# A nanobody against a HEAT repeat domain-containing protein

Target sequence: MHTPADHLELARTENDGRVLHRLVRSPYPFVWQALAANPHTPPAALLELSAARDSAWNDNRLLRLLAEHPRADRTVLRAVLDATAAVLAEGERPYAAVLALAGREELEAGEVERLGTLRGASARLRGLLARRLDSRAPDRA

Starting nanobody sequence: QVQLQESGGGLVQAGGSLRLSCAASGSTFGIEYMGWYRQAPGKQREFVAISAGRRIDYAGSVKGRFTISRDNAKNTVYLQMNSLEPEDTAVYYCNVIQDIREYWGQGTQVTVSA

Co-folded model of the target and the binder:
Amino acid sequence: MHTPADHLELARTENDGRVLHRLVRSPYPFVWQALAANPHTPPAALLELSAARDSAWNDNRLLRLLAEHPRADRTVLRAVLDATAAVLAEGERPYAAVLALAGREELEAGEVERLGTLRGASARLRGLLARRLDSRAPDRA
Amino acid sequence: QVQLQESGGGLVQAGGSLRLSCAASGSTFGIEYMGWYRQAPGKQREFVAISAGRRIDYAGSVKGRFTISRDNAKNTVYLQMNSLEPEDTAVYYCNVIQDIREYWGQGTQVTVSA
């Protein structure tokens, strides 16, 4: 059975990384988001998801989920950073993703701070970002 | 929680038309995905149509005859069903996805007589 509901159910509940990885091919943003929320989704699938695009709303949600994912390694997080920067540069406002990235100590503070210089970043975002980056501590992992 | 209220089912002769509605209420923030499934007695639930962001998809068996549409201000999805055939007879279910959670309506019966 290959209904959109079947794909969503698999993406939410499946533990097998190979099955989860194949679901990246689904055309539905809600499947991508369920994969990004599933703790078993492998880093290779997360990396592919970082390039998935639909709309500002869905893209911003997906990027946040990827930035928060427990299995997102440095490679994935850098891809999410780059995707978030591209969205900001277009004038969109993926602020949840920006702030989630700021909490990831795998990324250098300067790399994340640079997001605040892009077209979509408001003075309010820059302030929130600065506060989040200032709160990072060496024993916070 | 999201509550779904379906309406518009009934009995119709082959070749006729019906329009189904499903209104979502409650905690409706972030509903991007609304759709329709159907289930005939003794058969598995079958996908009919979905409005998912900018994407609209139909099952092959209904393409060209059914049209899904939305009124986002009312959080309501519609299914316009034309050229109905007896094999379209089923309970039709509204499906809503919010933050990867699914909500299902109670179903509305559509019966198409020969």

The target is a HEAT repeat domain-containing protein, possibly a single domain of it, and the binder is a 114-residue nanobody, numbered sequentially rather than by an antibody scheme. The site runs from the target's N-terminal residues, including Ala5, Leu8 and Arg12, across the stretch from Pro27 to Ala37, to a patch between Asp54 and Arg61. All three binder CDRs and some framework residues touch it.

All structures and effects on binding described here are computed, not measured. Each mutant is made from the best design so far, called the parent, and compared with it. Swaps always refer to binder residues.

## The CDRs around target Phe30 and Trp57

The first mutant pairs Tyr33Glu in CDR1 with Glu102Ser in CDR3, and its predicted affinity rises. Binder Glu33 still rests on target Phe30 but lacks the tyrosine's hydrogen bond to target Asn58. Binder Ser102 only grazes target Leu8, where the glutamate lay against both Ala5 and Leu8. In CDR2, Ile50 gains contact with target Pro4, and Ala52 with target Phe30. Removing a charge from a nonpolar patch may help, but the swaps are not tested separately. Both carry forward.

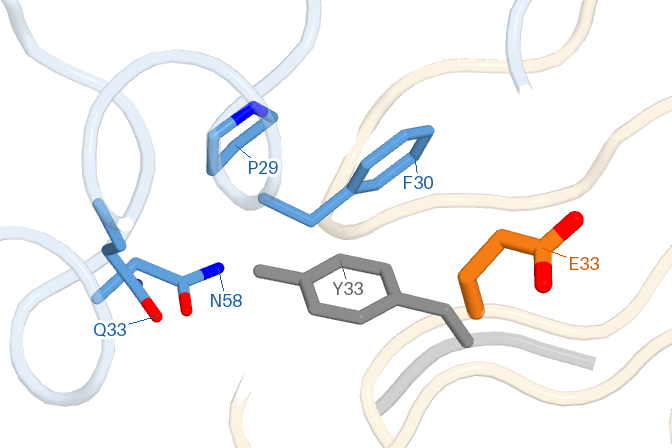
Tyr33Glu beside target Pro29, Phe30, Gln33 and Asn58, with the old side chain gray, the new one orange and the target's residues blue. The close-ups each come from a single predicted structure, whose polar contacts are dashed; a bond that most other predictions lack is treated as absent in the text.

With Arg55Lys in CDR2 and Asp99Gly in CDR3, the complex is predicted to form about as readily as before. The lysine keeps the arginine's contact with target Pro27 but leaves Tyr28, and the glycine gives up a salt bridge to target Arg61. Binder Arg54 gains packing against target Asp54. The lost bridge seems dispensable, unless other changes offset it. The parent stays.

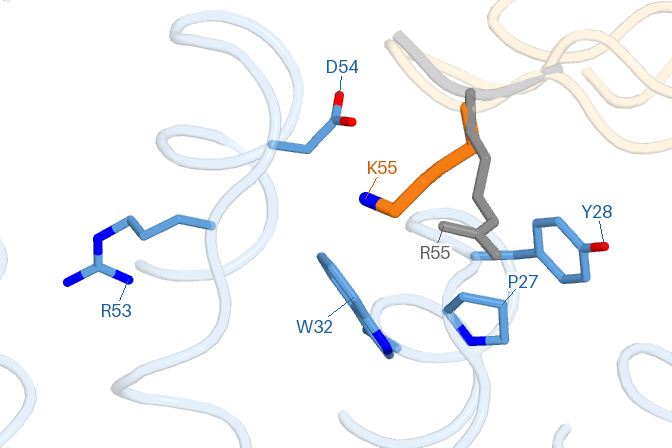
Arg55Lys near target Pro27, Tyr28 and Asp54.

Carrying Gly30Ala in CDR1 and Ile97Val in CDR3, the binder is predicted to bind better than the parent. The glycine had no stable contact, whereas the alanine meets target Trp57, which binder Phe29 now leaves. The smaller valine reaches the same target Leu8 and Phe30 as the isoleucine, and binder Arg54 again settles against target Asp54. Either swap could improve the nonpolar fit, and both enter the new parent.

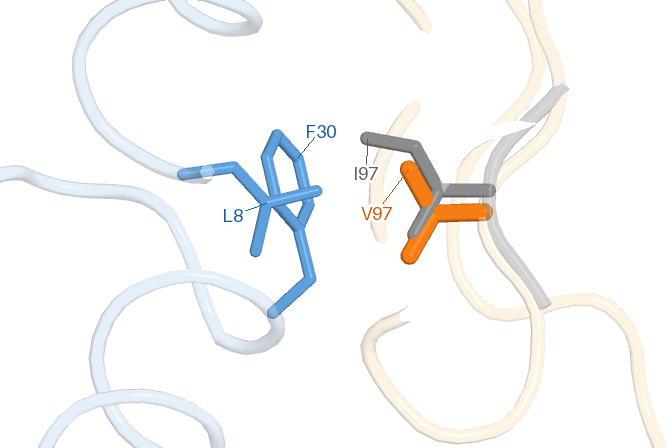
Ile97Val beside target Leu8 and Phe30.

Ile100Tyr in CDR3 has no net effect on predicted binding. The ring keeps the isoleucine's contacts with target Gln33 and Ala34 and extends to Ala37 and Arg61, but a hydrogen bond from the binder backbone to target Arg12 disappears. Gain and loss may cancel, and the swap is not kept.

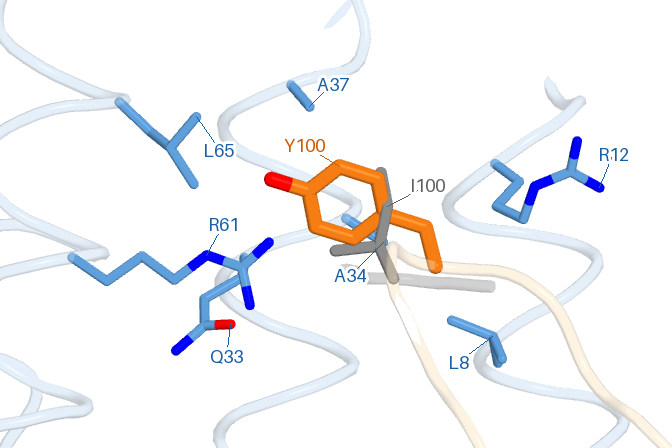
Ile100Tyr among target Arg12, Gln33, Ala34, Ala37 and Arg61.

Ala30Met in CDR1 leaves predicted affinity about unchanged. Methionine lies against target Trp57 just as alanine does, and finds no other partner. The extra length apparently adds little, so the binder keeps Ala30.

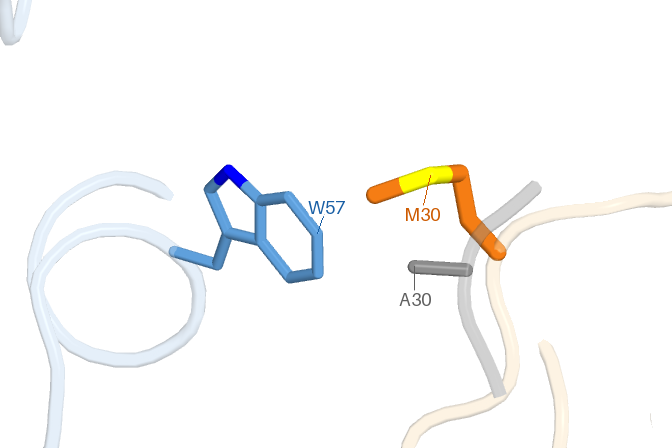
Ala30Met next to target Trp57.

## CDR2 and the neighboring loops

If the binder takes Arg54Ser and Arg55Lys in CDR2, the complex should form about as readily as the parent's. Serine keeps the backbone hydrogen bond that binder position 54 makes to target Asp54 and bonds to that residue through its hydroxyl, though the arginine's packing is gone. The lysine trades packing on target Pro27 for a hydrogen bond to its backbone, stays on target Tyr28 and forms a salt bridge with target Asp54. One polar network seems to stand in for another, and neither swap is retained.

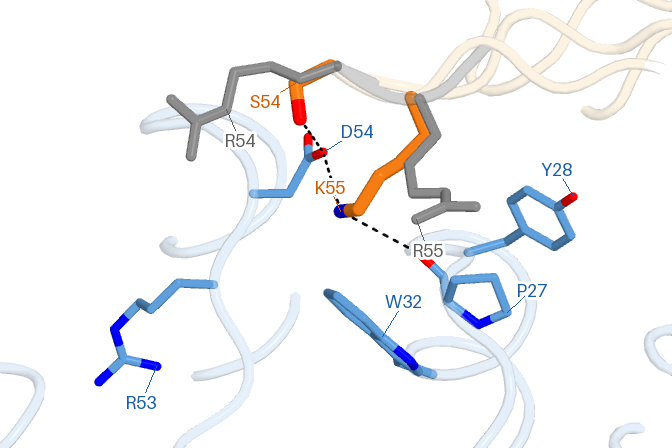
Arg54Ser and Arg55Lys near target Pro27, Tyr28 and Asp54.

With Asp57Tyr in CDR2 and Arg101Gly in CDR3, the binder is expected to bind far worse than the parent. The mutant has no reliable pose, so only the old contacts can be read. Binder Asp57 lies against target Tyr28 and hydrogen-bonds to it, while binder Arg101 sits near the like charge of target Arg12. Any relief of that repulsion may be outweighed by losing the aspartate or loosening CDR3. The pair is dropped.

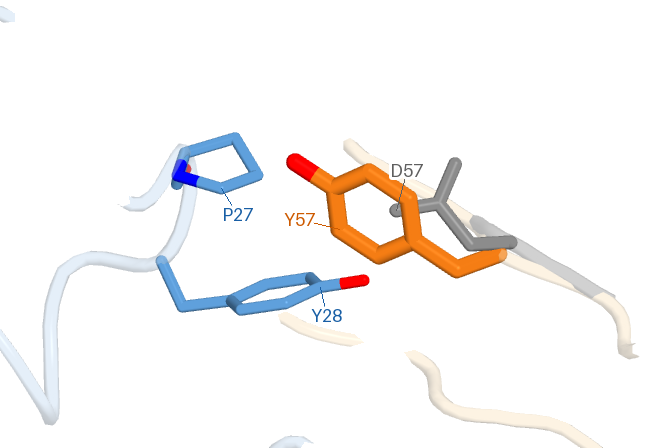
Asp57Tyr, laid onto the parent's pose, beside target Pro27 and Tyr28.

Together, Glu32Ile and Glu33Met in CDR1 bring no net change in predicted binding. Binder Glu32 packs against target Trp57 and forms a salt bridge with Arg61, while the isoleucine turns instead to target Pro29, Phe30 and Asn58. Methionine touches target Phe30, as the glutamate before it does. New packing may compensate for the lost charge pair, and the parent stands.

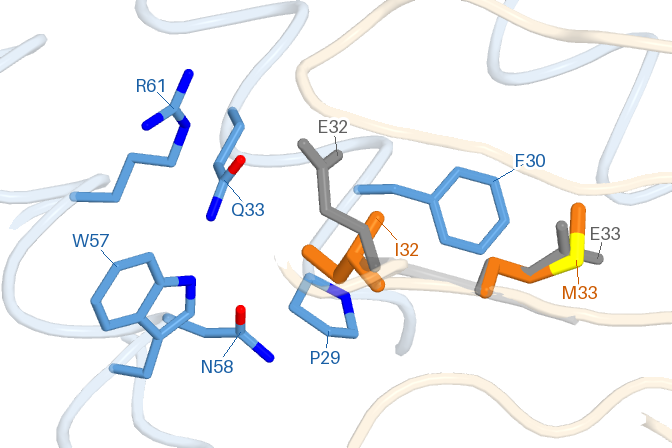
Glu32Ile and Glu33Met among target Pro29, Phe30, Trp57, Asn58 and Arg61.

Glu33Lys in CDR1, combined with Val97Gln in CDR3, sharply lowers predicted affinity. No dependable pose emerges. In the parent both positions touch target Phe30, and the valine also meets target Leu8. A positive charge or a polar amide could be costly against this nonpolar surface, but the mutant cannot show which matters. Both are discarded.

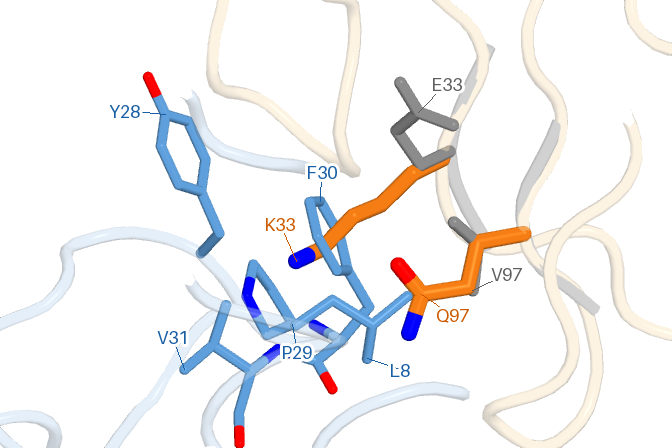
Glu33Lys and Val97Gln, laid onto the parent's pose, near target Leu8, Pro29 and Phe30.

After Arg54Leu alone in CDR2, the complex is predicted to form far less readily. The arginine hydrogen-bonds to target Asp54 through both backbone and side chain, and the leucine mutant cannot be placed with confidence. Since serine was tolerated here alongside Arg55Lys, the likely problem is a greasy side chain that offers no hydrogen bond to an acidic loop. The binder keeps Arg54.

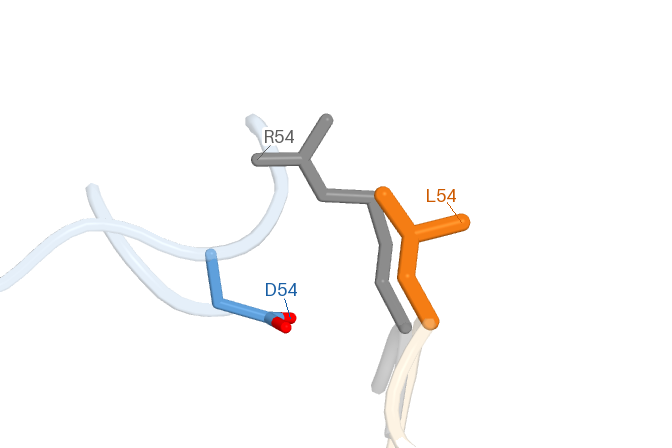
Arg54Leu, laid onto the parent's pose, next to target Asp54.

## CDR1 and CDR2 along target Pro27 to Asp54

Carrying Glu33Phe in CDR1, the binder is predicted to bind better than the parent. Glutamate touches only target Phe30, whereas the ring lies against target Pro29, Phe30, Gln33 and Asn58. Binder Glu32 gains a hydrogen bond to target Asn58 and loses its salt bridge to Arg61. Binder Ala30 leaves target Trp57, and the backbone of binder Ile100 no longer bonds to target Arg12. Broader packing by an uncharged ring plausibly outweighs these losses, and this mutant becomes the parent.

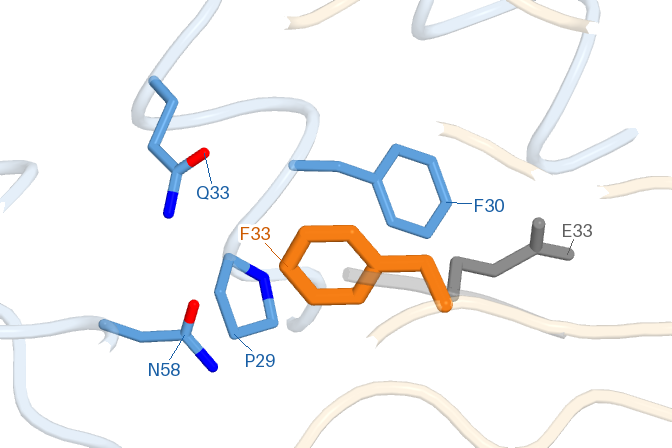
Glu33Phe among target Pro29, Phe30, Gln33 and Asn58.

Asp57Trp in CDR2 severely impairs predicted binding. The mutant yields no trustworthy pose, and an indole cannot accept a hydrogen bond from target Tyr28 as the aspartate can. This time the swap stands alone, so the loss traces to binder position 57, probably through the missing bond, added bulk or both. The aspartate stays.

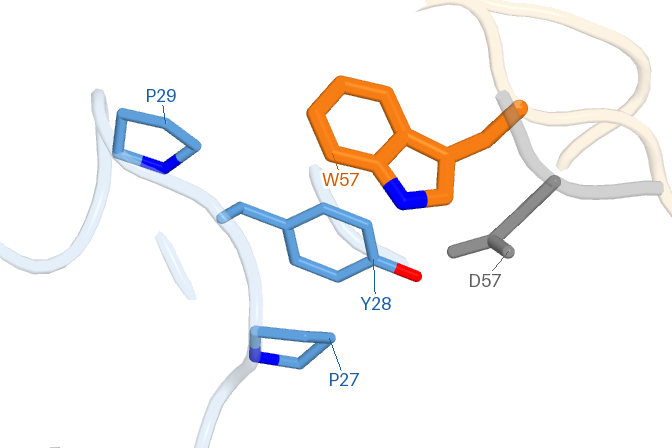
Asp57Trp beside target Pro27, Tyr28 and Pro29.

Phe33Ala in CDR1 with Arg54Thr in CDR2 keeps predicted affinity about level. Alanine retains only target Phe30 from the ring's contacts. Threonine hydrogen-bonds to target Asp54 and packs against it, though it no longer reaches target Ser55. Binder Ala30 returns to target Trp57, and binder Glu32 trades target Asn58 for its earlier salt bridge with Arg61. These shifts, or the threonine, may make up for the ring, which is evidently not indispensable. The parent is unchanged.

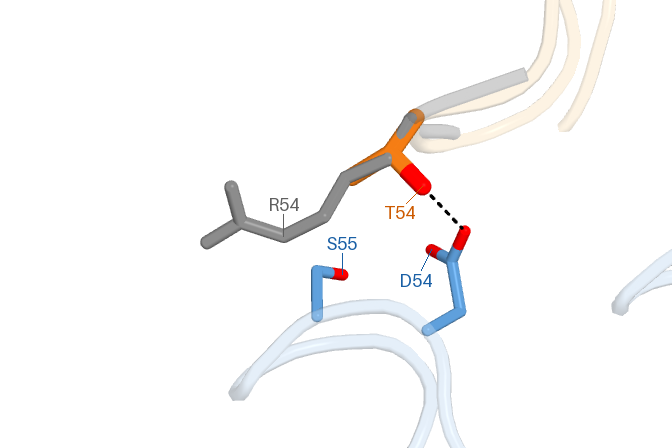
Arg54Thr next to target Asp54 and Ser55.

With Arg55Asn and Asp57Phe in CDR2, the complex is expected to form far less readily. Asparagine gives up the arginine's packing on target Pro27 and Tyr28 and only brushes Asp54. Phenylalanine covers Pro27 and Tyr28 but cannot replace the aspartate's hydrogen bond. Binder Ile50 also leaves target Tyr28, and hydrogen bonds are lost from binder Arg54 to the target Asp54 backbone and from binder Glu32 to target Asn58. The result fits the other aromatic swaps at binder position 57, though the asparagine may contribute. Neither is kept.

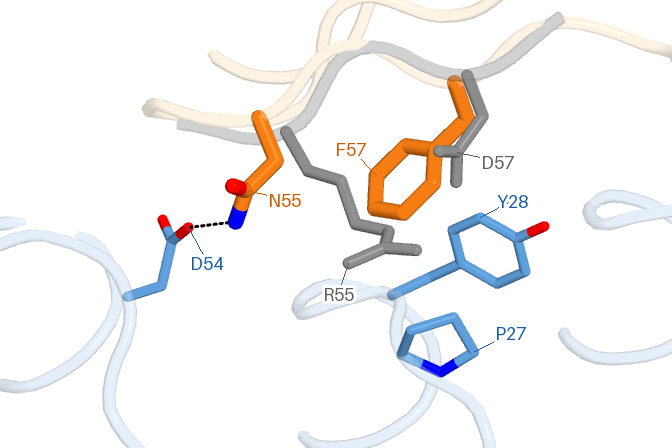
Arg55Asn and Asp57Phe near target Pro27, Tyr28 and Asp54.

Carrying Arg54Asn in CDR2, the binder should bind much like the parent. The amide preserves the arginine's hydrogen bonding and packing with target Asp54. Contact with target Ser55 lapses, as does the bond from binder Glu32 to target Asn58. This suggests that hydrogen bonding matters more here than positive charge. Arginine remains in the parent.

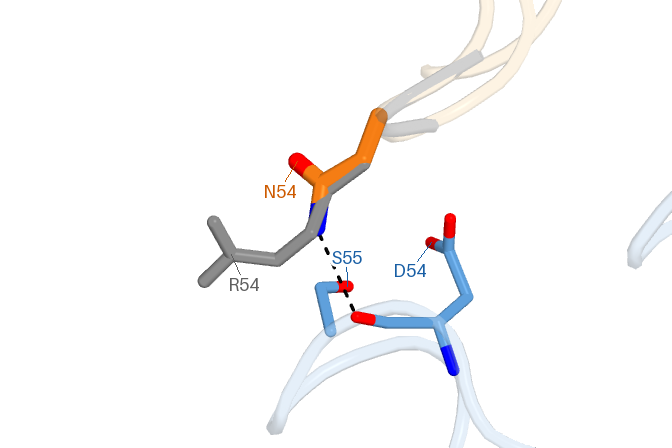
Arg54Asn next to target Asp54 and Ser55.

## CDR3 and CDR1 between target Leu8 and Asn58

Val97Trp and Arg101Gln in CDR3 together bring a large drop in predicted binding. Tryptophan adds target Ala5 to the valine's contacts with Leu8 and Phe30, and glutamine removes the like charge near target Arg12, which it scarcely touches. Binder Ile100 regains its backbone bond to target Arg12, while binder Glu32 loses its bond to target Asn58. These contacts do not explain so large a drop. Crowding by the indole is possible but not isolated, and the pair is set aside.

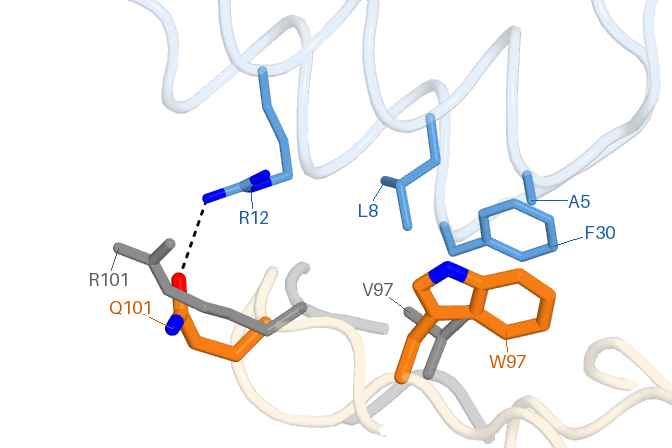
Val97Trp and Arg101Gln among target Ala5, Leu8, Arg12 and Phe30.

Phe33Gln in CDR1 lowers predicted affinity. Glutamine touches only target Phe30, giving up the ring's contacts with target Pro29, Gln33 and Asn58. Binder Glu32 loses its bond to target Asn58, although binder Ile100 recovers its backbone bond to target Arg12. Reduced packing is a plausible cause, here without the accompanying swap and regained CDR1 contacts of the alanine mutant. Phenylalanine stays.

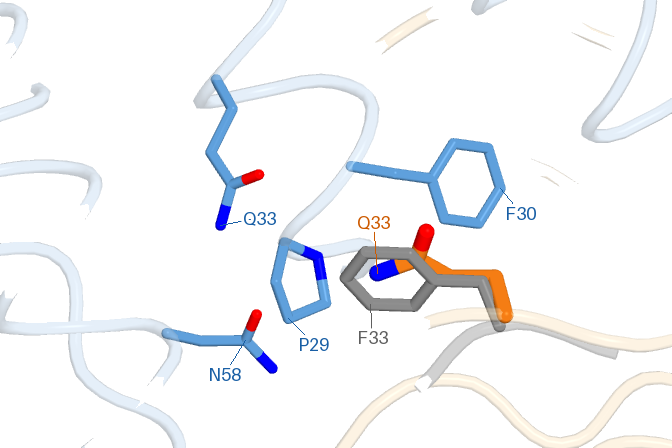
Phe33Gln among target Pro29, Phe30, Gln33 and Asn58.

If the binder undergoes Phe33Arg in CDR1, the complex is predicted to form far less readily. No credible pose replaces the one in which the ring lies against target Pro29, Phe30, Gln33 and Asn58. Glutamate was accommodated at this position and the lysine-containing mutant also fared badly, so a long, positively charged side chain seems especially ill suited. The swap is rejected.

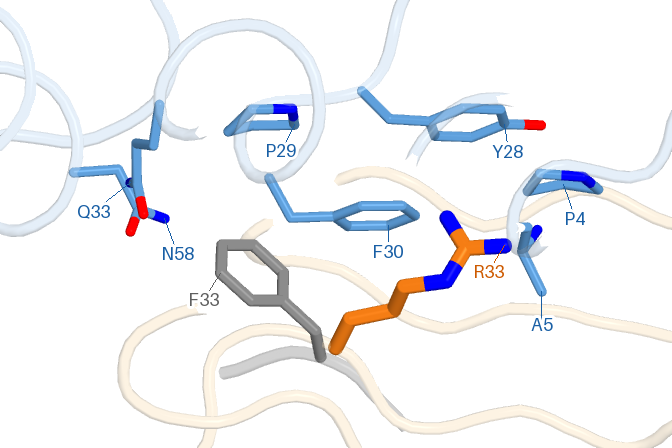
Phe33Arg, laid onto the parent's pose, near target Tyr28, Pro29, Phe30, Gln33 and Asn58.

## The whole interface

The best design overall is the parent produced by Glu33Phe. It differs from the start by Gly30Ala, Tyr33Phe, Ile97Val and Glu102Ser, has a confidently modelled interface and is predicted to bind far better.

Final sequence: QVQLQESGGGLVQAGGSLRLSCAASGSTFAIEFMGWYRQAPGKQREFVAISAGRRIDYAGSVKGRFTISRDNAKNTVYLQMNSLEPEDTAVYYCNVVQDIRSYWGQGTQVTVSA

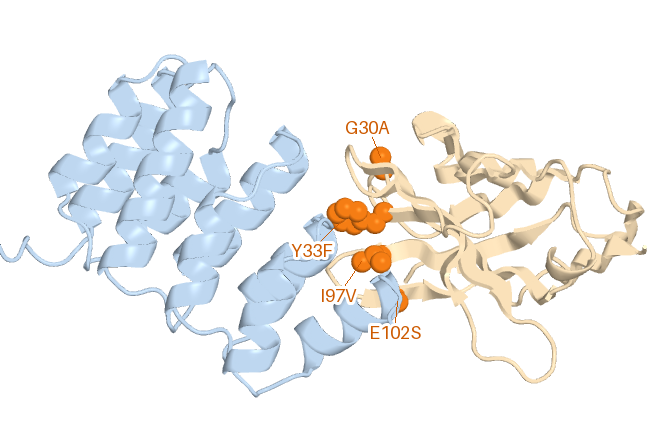
The whole final complex, with the target pale blue, the binder pale orange and the side chains that differ from the start as orange spheres.

The predictions favor a nonpolar cluster around target Phe30, supplied by binder Phe33, Ile50, Ala52 and Val97. At binder position 33, phenylalanine beats glutamate and glutamine in direct comparisons, although alanine matches it when paired with Arg54Thr. Position 97 appears to suit a compact aliphatic side chain. Framework Tyr37, Phe47 and Trp104 cover target Thr3 to Ala5, but were never varied.

In CDR2, the predictions favor keeping binder Asp57 against target Tyr28 and a hydrogen-bonding side chain at binder position 54, facing target Asp54. Arginine or asparagine serves there, as do serine and threonine in paired swaps. Binder position 55 accommodates arginine or lysine. Extra bulk at binder positions 30 and 100 brings no predicted gain, and the salt bridges to target Arg61 appear replaceable.

The clearest things to avoid, by these predictions, are arginine at binder position 33, leucine at 54 and aromatic rings at 57, with tryptophan the isolated case. Lysine at 33, asparagine at 55, glutamine or tryptophan at 97 and replacement of Arg101 also warrant caution, though each appears only in a double mutant.